Changes to a minibinder against 4-hydroxybenzoyl-CoA thioesterase

The target was 4-hydroxybenzoyl-CoA thioesterase from a Euryarchaeota archaeon. Its site comprised an exposed strand edge, a neighboring helix and nearby loops. All structures and binding effects described here were computed, not measured.

Target sequence: MAWMPDDKVDKLELQVRYADIDSYGHVNNAVYLSYFELARIEFLKKHLPKDSVEKLGIVVARVEVDYLSEIKLGDHVMCETWISSVGRTSIVFSSLLRKNDIVAARGKITMVHVNQHGRPEPLPGYYRDLVAQVPPIT

Starting binder, 74 residues: SPRTYRFPHVTVTIDGNRLRIDFDEEARPPRARAVVLALRDPRVSRLAAAALRDPAAAEEFMRVIADALRRLSS

The two are predicted to dock like this:
């Protein structure tokens, strides 16, 4: 088992809201992206200096989602989020969306740090210290 | 086998239960924002899920993506 420090993986409990439910009684797949986004924001707030989160200009470059099972109203939902890699200008956020201990979705969101003109800009070096090695779910 | 759909500055790939959306390395926040916002619509989210298994649903989903991108150019 590879070493995995718990302080680099955030857990965020999410409440399934009635507004998130489609006419078939299931959570919309696009709401998963909103859950991943919320978890990413909370990760940044927890692990970065307070003022740096508001100043960080990052934009989505790639979205990857594995849809594994549906979430229903009343399910206990937890989003686990970590930084899985850091390049010169890019950050990859990985997430597992769990319902009642079952992985319902996997997300991988690649973001690029940009300046005021929207051009890629190097990330501060301390982001590399936040990278976590999370074993694959088998 | 993966199915790839190409739009100006956006590529969508469907591979099994995986949806992937790539935006050009250039900073084009409006395009990423437009596609992400379109995916919040419940009807679009159902099409995205259906697109993983149904080619007709995939074509309809891609028309929704194209329309979202076109509205940026208005």

The binder's third strand paired with the target through backbone hydrogen bonds, from N17 to target Y67, L19 to V65, I21 to V63 and F23 to A61. Its first two helices lay against target N28, N29, A30, L33, E37 and Y67. Each mutant was made from, and compared with, the best binder so far, called the reference.

1. R20->Y and L39->V, when placed in the starting design, were predicted to be highly unfavorable to binding. Binder R20 had rested on target R62 and E64, despite sharing a charge with R62, and L39 in the first helix had touched target L33. The mutant could not be placed reliably, leaving it unclear whether the aromatic ring or the shorter valine was responsible.

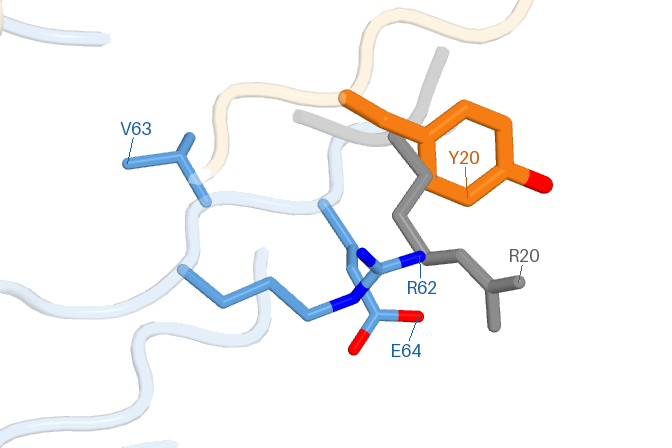
R20->Y beside target R62, V63 and E64, with the old side chain gray, the new one orange and target residues blue. These views use one predicted model apiece and draw its polar contacts as dashes; some don't hold up in repeat predictions, and the text doesn't count them.

2. The R18->H, R20->S and A49->Q changes seemed to hurt predicted binding. On the binder's strand, H18 replaced a salt bridge to target D66 with a hydrogen bond, while S20 touched target E64 but no longer R62. Helical Q49 lay against target N29, as alanine had. Removing the like-charge pairing with R62 may not have repaid the loss of the salt bridge and of some helix packing.

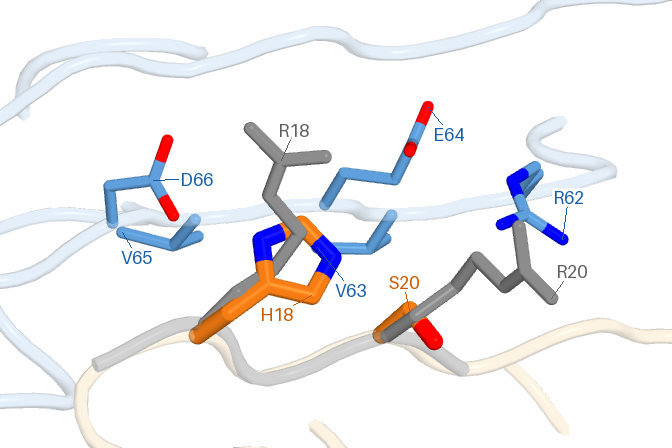
R20->S and R18->H along target R62 to D66.

3. Binding-wise, the I21->F mutant was improved in the model. Binder F21 kept the backbone hydrogen bond to target V63 and also packed against that valine, while binder R18 gained a salt bridge to target E64. The larger ring probably covered more nonpolar surface without disturbing strand pairing. This mutant became the reference.

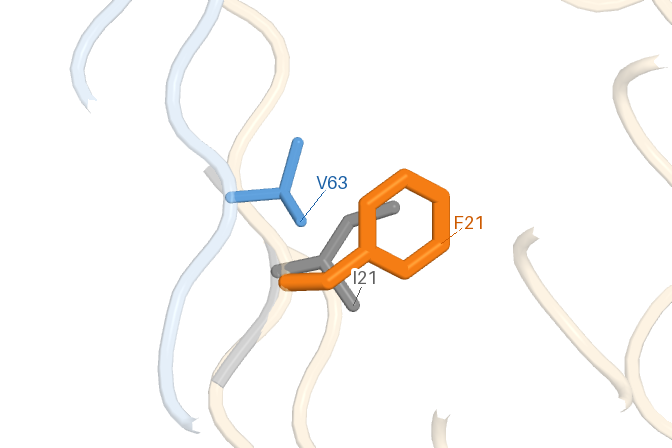
I21->F next to target V63.

4. The mutant with N17->M, R20->H and P42->H was, by the model's reckoning, a much weaker binder than the reference. Binder N17 had contacted target Y67, R20 now had a salt bridge to target E64, and P42 in the second helix had grazed target N28. No dependable pose emerged. Histidine, shorter and mostly neutral, would replace that bridge poorly, but any of the changes could have contributed.

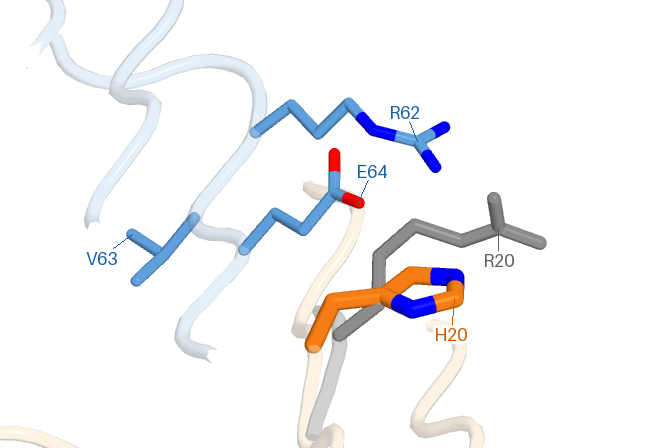
R20->H near target R62, V63 and E64.

5. F21->I and S45->L, when placed in the reference, appeared unfavorable to modelled binding. Binder I21 kept its backbone bond but gave up the packing on target V63. In the second helix, L45 still touched target A30 but lacked serine's hydrogen bond to N28. Both binder arginines on the strand also lost their bridges to target E64, so the losses extended beyond the changed positions.

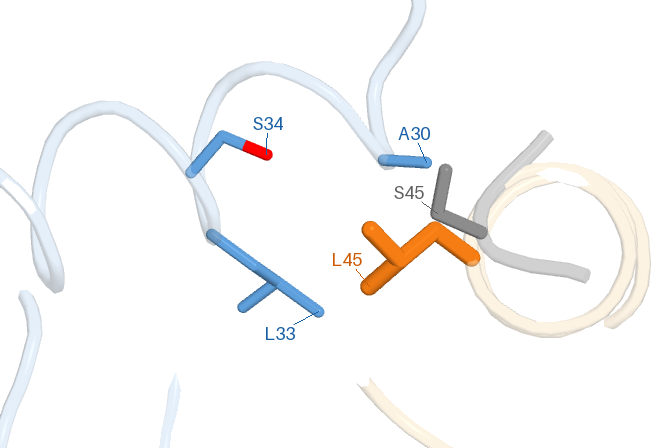
S45->L near target A30, L33 and S34, with the old binder laid onto the new pose.

6. The R28->L change seemed to hurt predicted binding badly. Binder R28 sat in a loop with no lasting target contact, yet the mutant had no reliable pose. The contacts did not explain this.

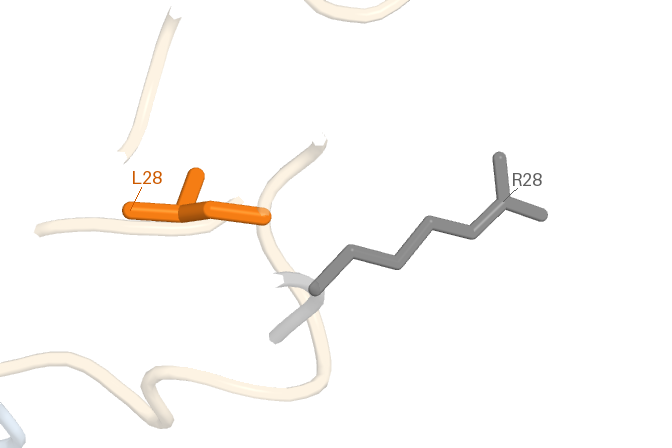
R28->L, with the mutant laid onto the earlier pose and no target residue close enough to draw.

7. The R18->M, L39->K and L52->F mutant was severely impaired in computed binding, and its pose shifted. Binder M18 still touched target D66, but a neutral side chain could not keep the salt bridges to E64 and D66. In the helices, K39 lost leucine's light contact with target A30 and L33, and F52 lost the packing on target Y67. Weakening the strand and both helices at once probably left too little support.

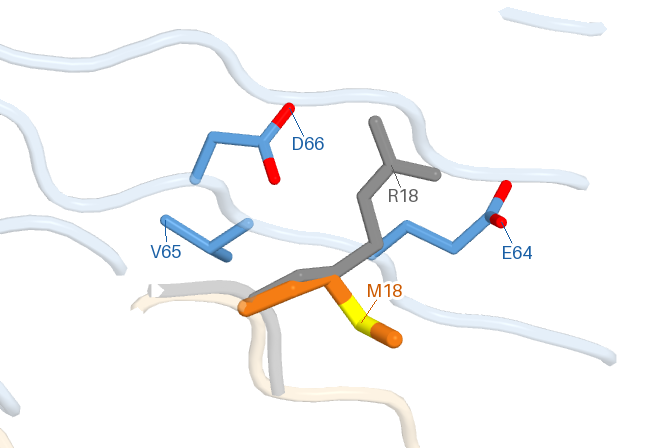
R18->M opposite target E64, V65 and D66.

8. With D22->M and R46->L, the model judged the mutant a far weaker binder than the reference and found no convincing pose. Binder D22 had formed a salt bridge with target R62, and R46 in the second helix had lain against target Y24. Methionine offered R62 no countercharge, and leucine had less reach than arginine, so either loss may have mattered.

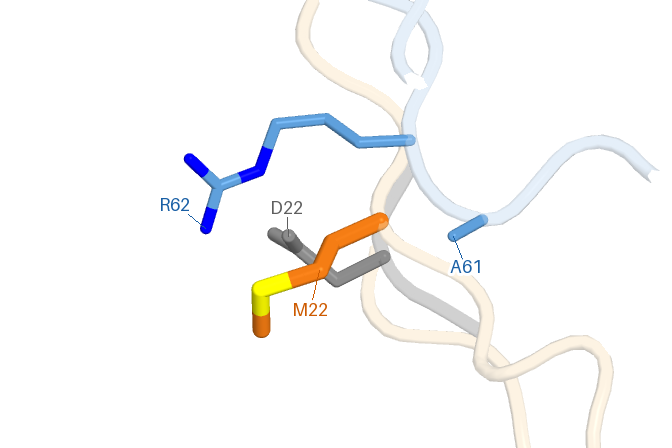
D22->M by target A61 and R62, with the mutant laid onto the earlier pose.

9. F21->I and S45->A, when placed in the reference, were predicted to favor binding. Binder I21 again kept only its backbone bond to target V63, and A45 touched target A30 without serine's hydrogen bond to N28. Binder A32 and V36 gained packing on target V60, and P29 on target G118. This mutant differed from both the starting design and mutant 5 only at position 45, which isolated the benefit of alanine. A small, helix-favoring side chain probably let the helices settle closer. It became the reference.

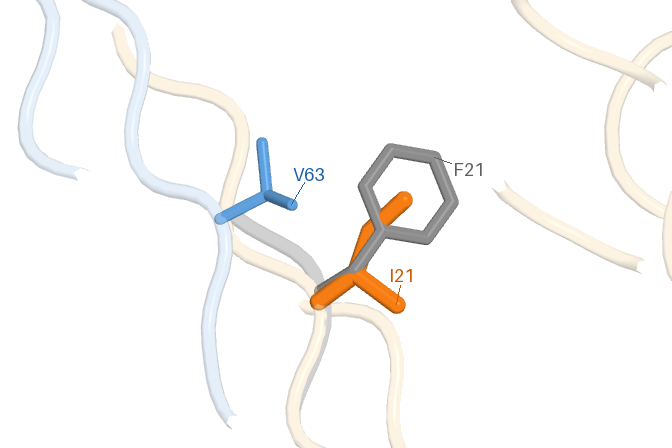
F21->I beside target V63.

10. The I21->D and P42->L changes seemed to hurt greatly in the prediction, which gave no trustworthy pose. Binder I21 had been paired with target V63, and P42 had only brushed target A30. Aspartate is a poor strand former and costly to bury beside valine, making it a plausible cause, although the proline change was not tested separately.

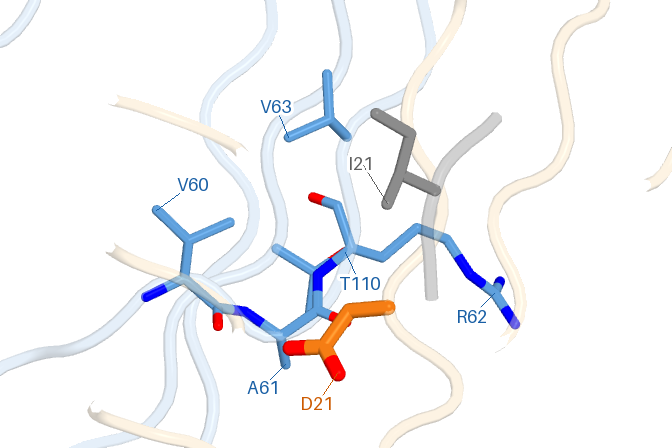
I21->D near target V60 to V63 and T110, with the mutant laid onto the earlier pose.

11. In predicted binding, the A32->N and A38->N mutant was heavily impaired. Both changes lay in the binder's first helix. A32 had packed on target V60, whereas N32, in a shifted pose, hydrogen-bonded to the backbone of target V53, E54 and L56. N38 just reached target S34, where alanine had made no lasting contact. Binder R18 and D22 lost packing on target D66 and R62, so the new polar bonds apparently came at the strand's expense.

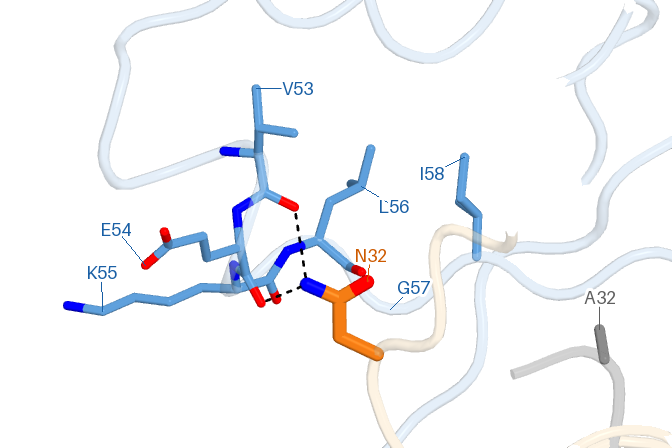
A32->N near target V53 to I58, with the old binder laid onto the new pose.

12. The mutant carrying R31->S, A48->L and A49->P was, by the model's reckoning, a stronger binder than the reference. Binder positions 31 and 48 had made no lasting contact. Now S31 in the loop grazed target I58 and V60, and L48 in the second helix packed on target N29 and A30. Position 49 exchanged target N29 and Y67 for Y24. The pose shifted, costing some contacts at binder E25 and R28, but P30 gained a backbone hydrogen bond to target V60 and N17 engaged target Y67 more fully. Longer backbone pairing and added helix packing may together explain the gain. All three changes were carried forward.

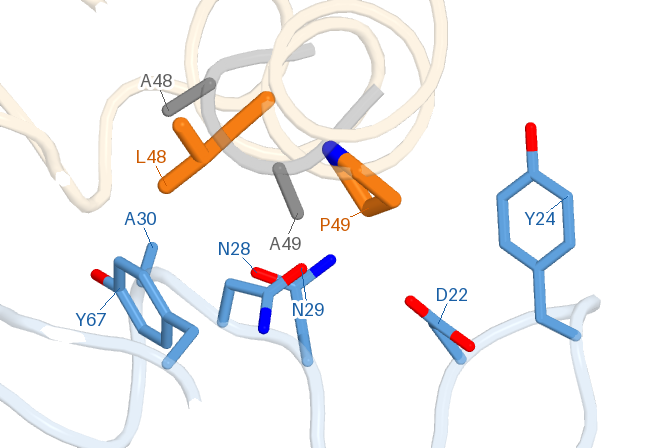
A49->P and A48->L by target D22, Y24, N28, N29, A30 and Y67, with the old binder laid onto the new pose.

13. F61->L, when placed in the reference, was computed to be unfavorable to binding. Neither side chain, in the binder's third helix, kept contact with the target. Even so, binder N17 loosened its hold on target Y67, and V36 left target L33. The larger phenylalanine may have supported the fold that positioned them.

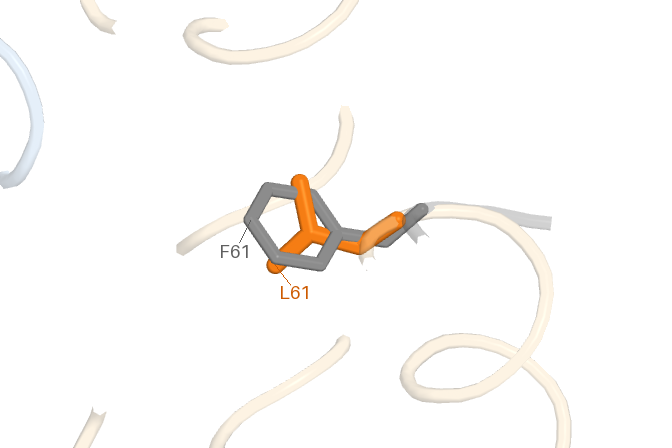
F61->L, with no target residue close enough to draw.

14. The R28->L and A32->N changes seemed to hurt modelled binding. Binder L28 only skimmed target G118, where arginine had made no lasting contact. A32 had sat lightly against target E37, R40, V60, I109 and M111. N32 hydrogen-bonded to the charged pair and packed on M111, but binder L48 lost target A30. As in mutant 11, new hydrogen bonds from asparagine came with packing losses elsewhere, though R28->L had also fared poorly alone.

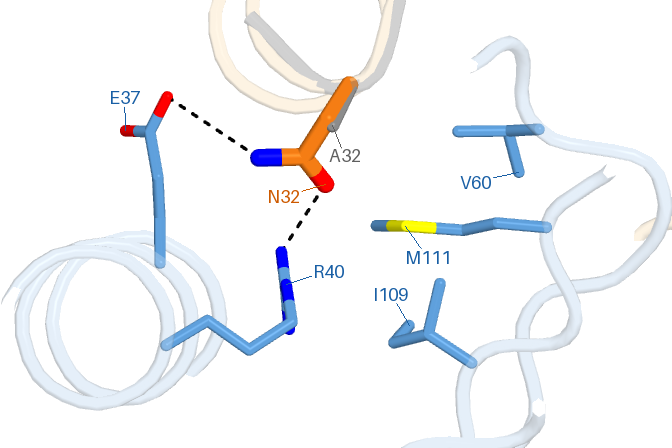
A32->N among target E37, R40, V60, I109 and M111.

15. Binding-wise, the P49->A mutant was essentially unchanged in the model, and the reference was kept. Binder P49 had packed on target Y24, whereas alanine only grazed target D22, N28 and N29. Binder R53 took up contact with Y24 and hydrogen-bonded to target H26, perhaps compensating. Proline was thus dispensable, suggesting that mutant 12 owed more to L48, S31 or both.

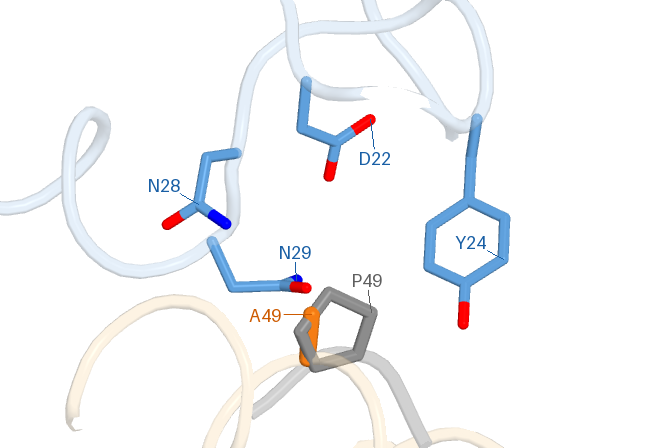
P49->A near target D22, Y24, N28 and N29.

16. With R18->Y and P30->I, the model rated the mutant a much weaker binder than the reference. Binder Y18 packed on and hydrogen-bonded to target E64, but the salt bridge to D66 was gone. In the loop, I30 barely reached target V59 and V60 and lacked P30's backbone bond. Binder P29 also left target V59, and R33 lost its bridge to target E37. Proline's rigidity may have held this loop in place, although the loss of charge at position 18 could equally have mattered.

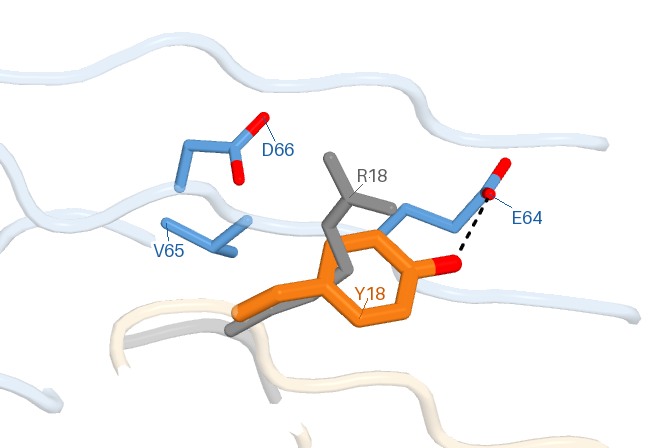
R18->Y opposite target E64, V65 and D66.

17. A32->N, L52->T and I65->L, when placed in the reference, were predicted to be strongly unfavorable to binding. Binder N32 hydrogen-bonded to target E37, while R33 and V36 lost their contacts with it, suggesting competition for that glutamate. The shorter, polar T52 lost leucine's packing on target N29 and Y67. Position 65, in the binder's third helix, stayed away from the target. The shares of these changes could not be separated.

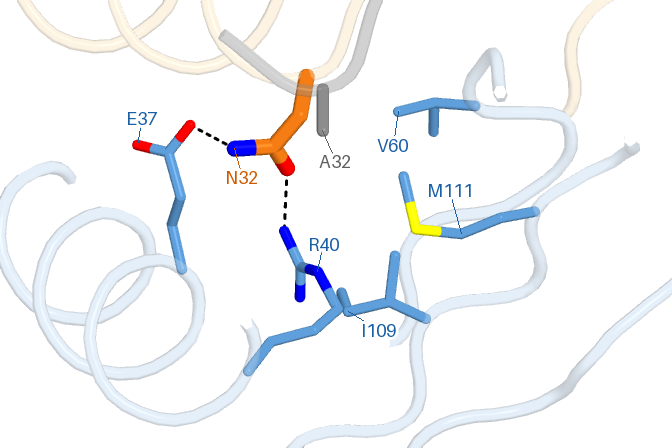
A32->N by target E37, R40, V60, I109 and M111.

The best design was mutant 12, which carried R31->S, S45->A, A48->L and A49->P and was predicted to bind far better than the starting design.

Final sequence: SPRTYRFPHVTVTIDGNRLRIDFDEEARPPSARAVVLALRDPRVARLLPAALRDPAAAEEFMRVIADALRRLSS

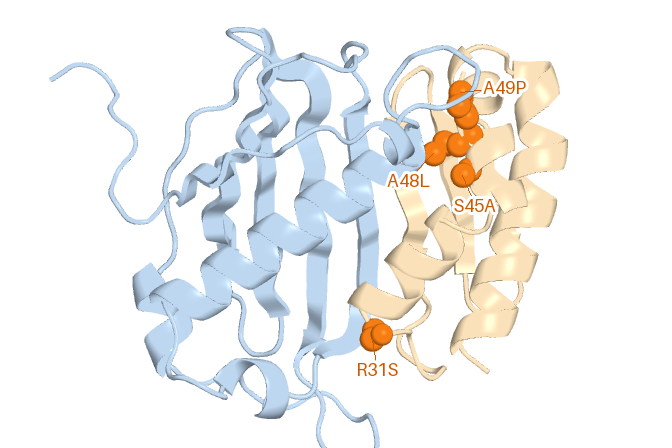
The final complex, with the target pale blue, the binder pale orange and side chains that differ from the start as orange spheres.

For this target, the predictions favored backbone pairing from binder N17, L19, I21 and F23 to target Y67, V65, V63 and A61, extended by P30 to V60. Position 21 suited a hydrophobic side chain, either isoleucine or phenylalanine. Charges were best matched, with binder R18 opposite target D66, D22 opposite R62 and R33 opposite E37. Every mutant replacing binder R18, R20 or D22 fared worse, though always alongside other changes.

On the binder's helices, the predictions favored nonpolar packing by V35 on target V60, V36 and L39 on L33, L48 on N29 and A30, and L52 on N29 and Y67. Position 45 did best with small alanine, and position 49 accepted proline or alanine. Changes to avoid included leucine at 45 and, less certainly, aspartate at 21 and asparagine at 32. The predictions also favored keeping binder R28 and F61, even though neither held a lasting contact with the target in the final design.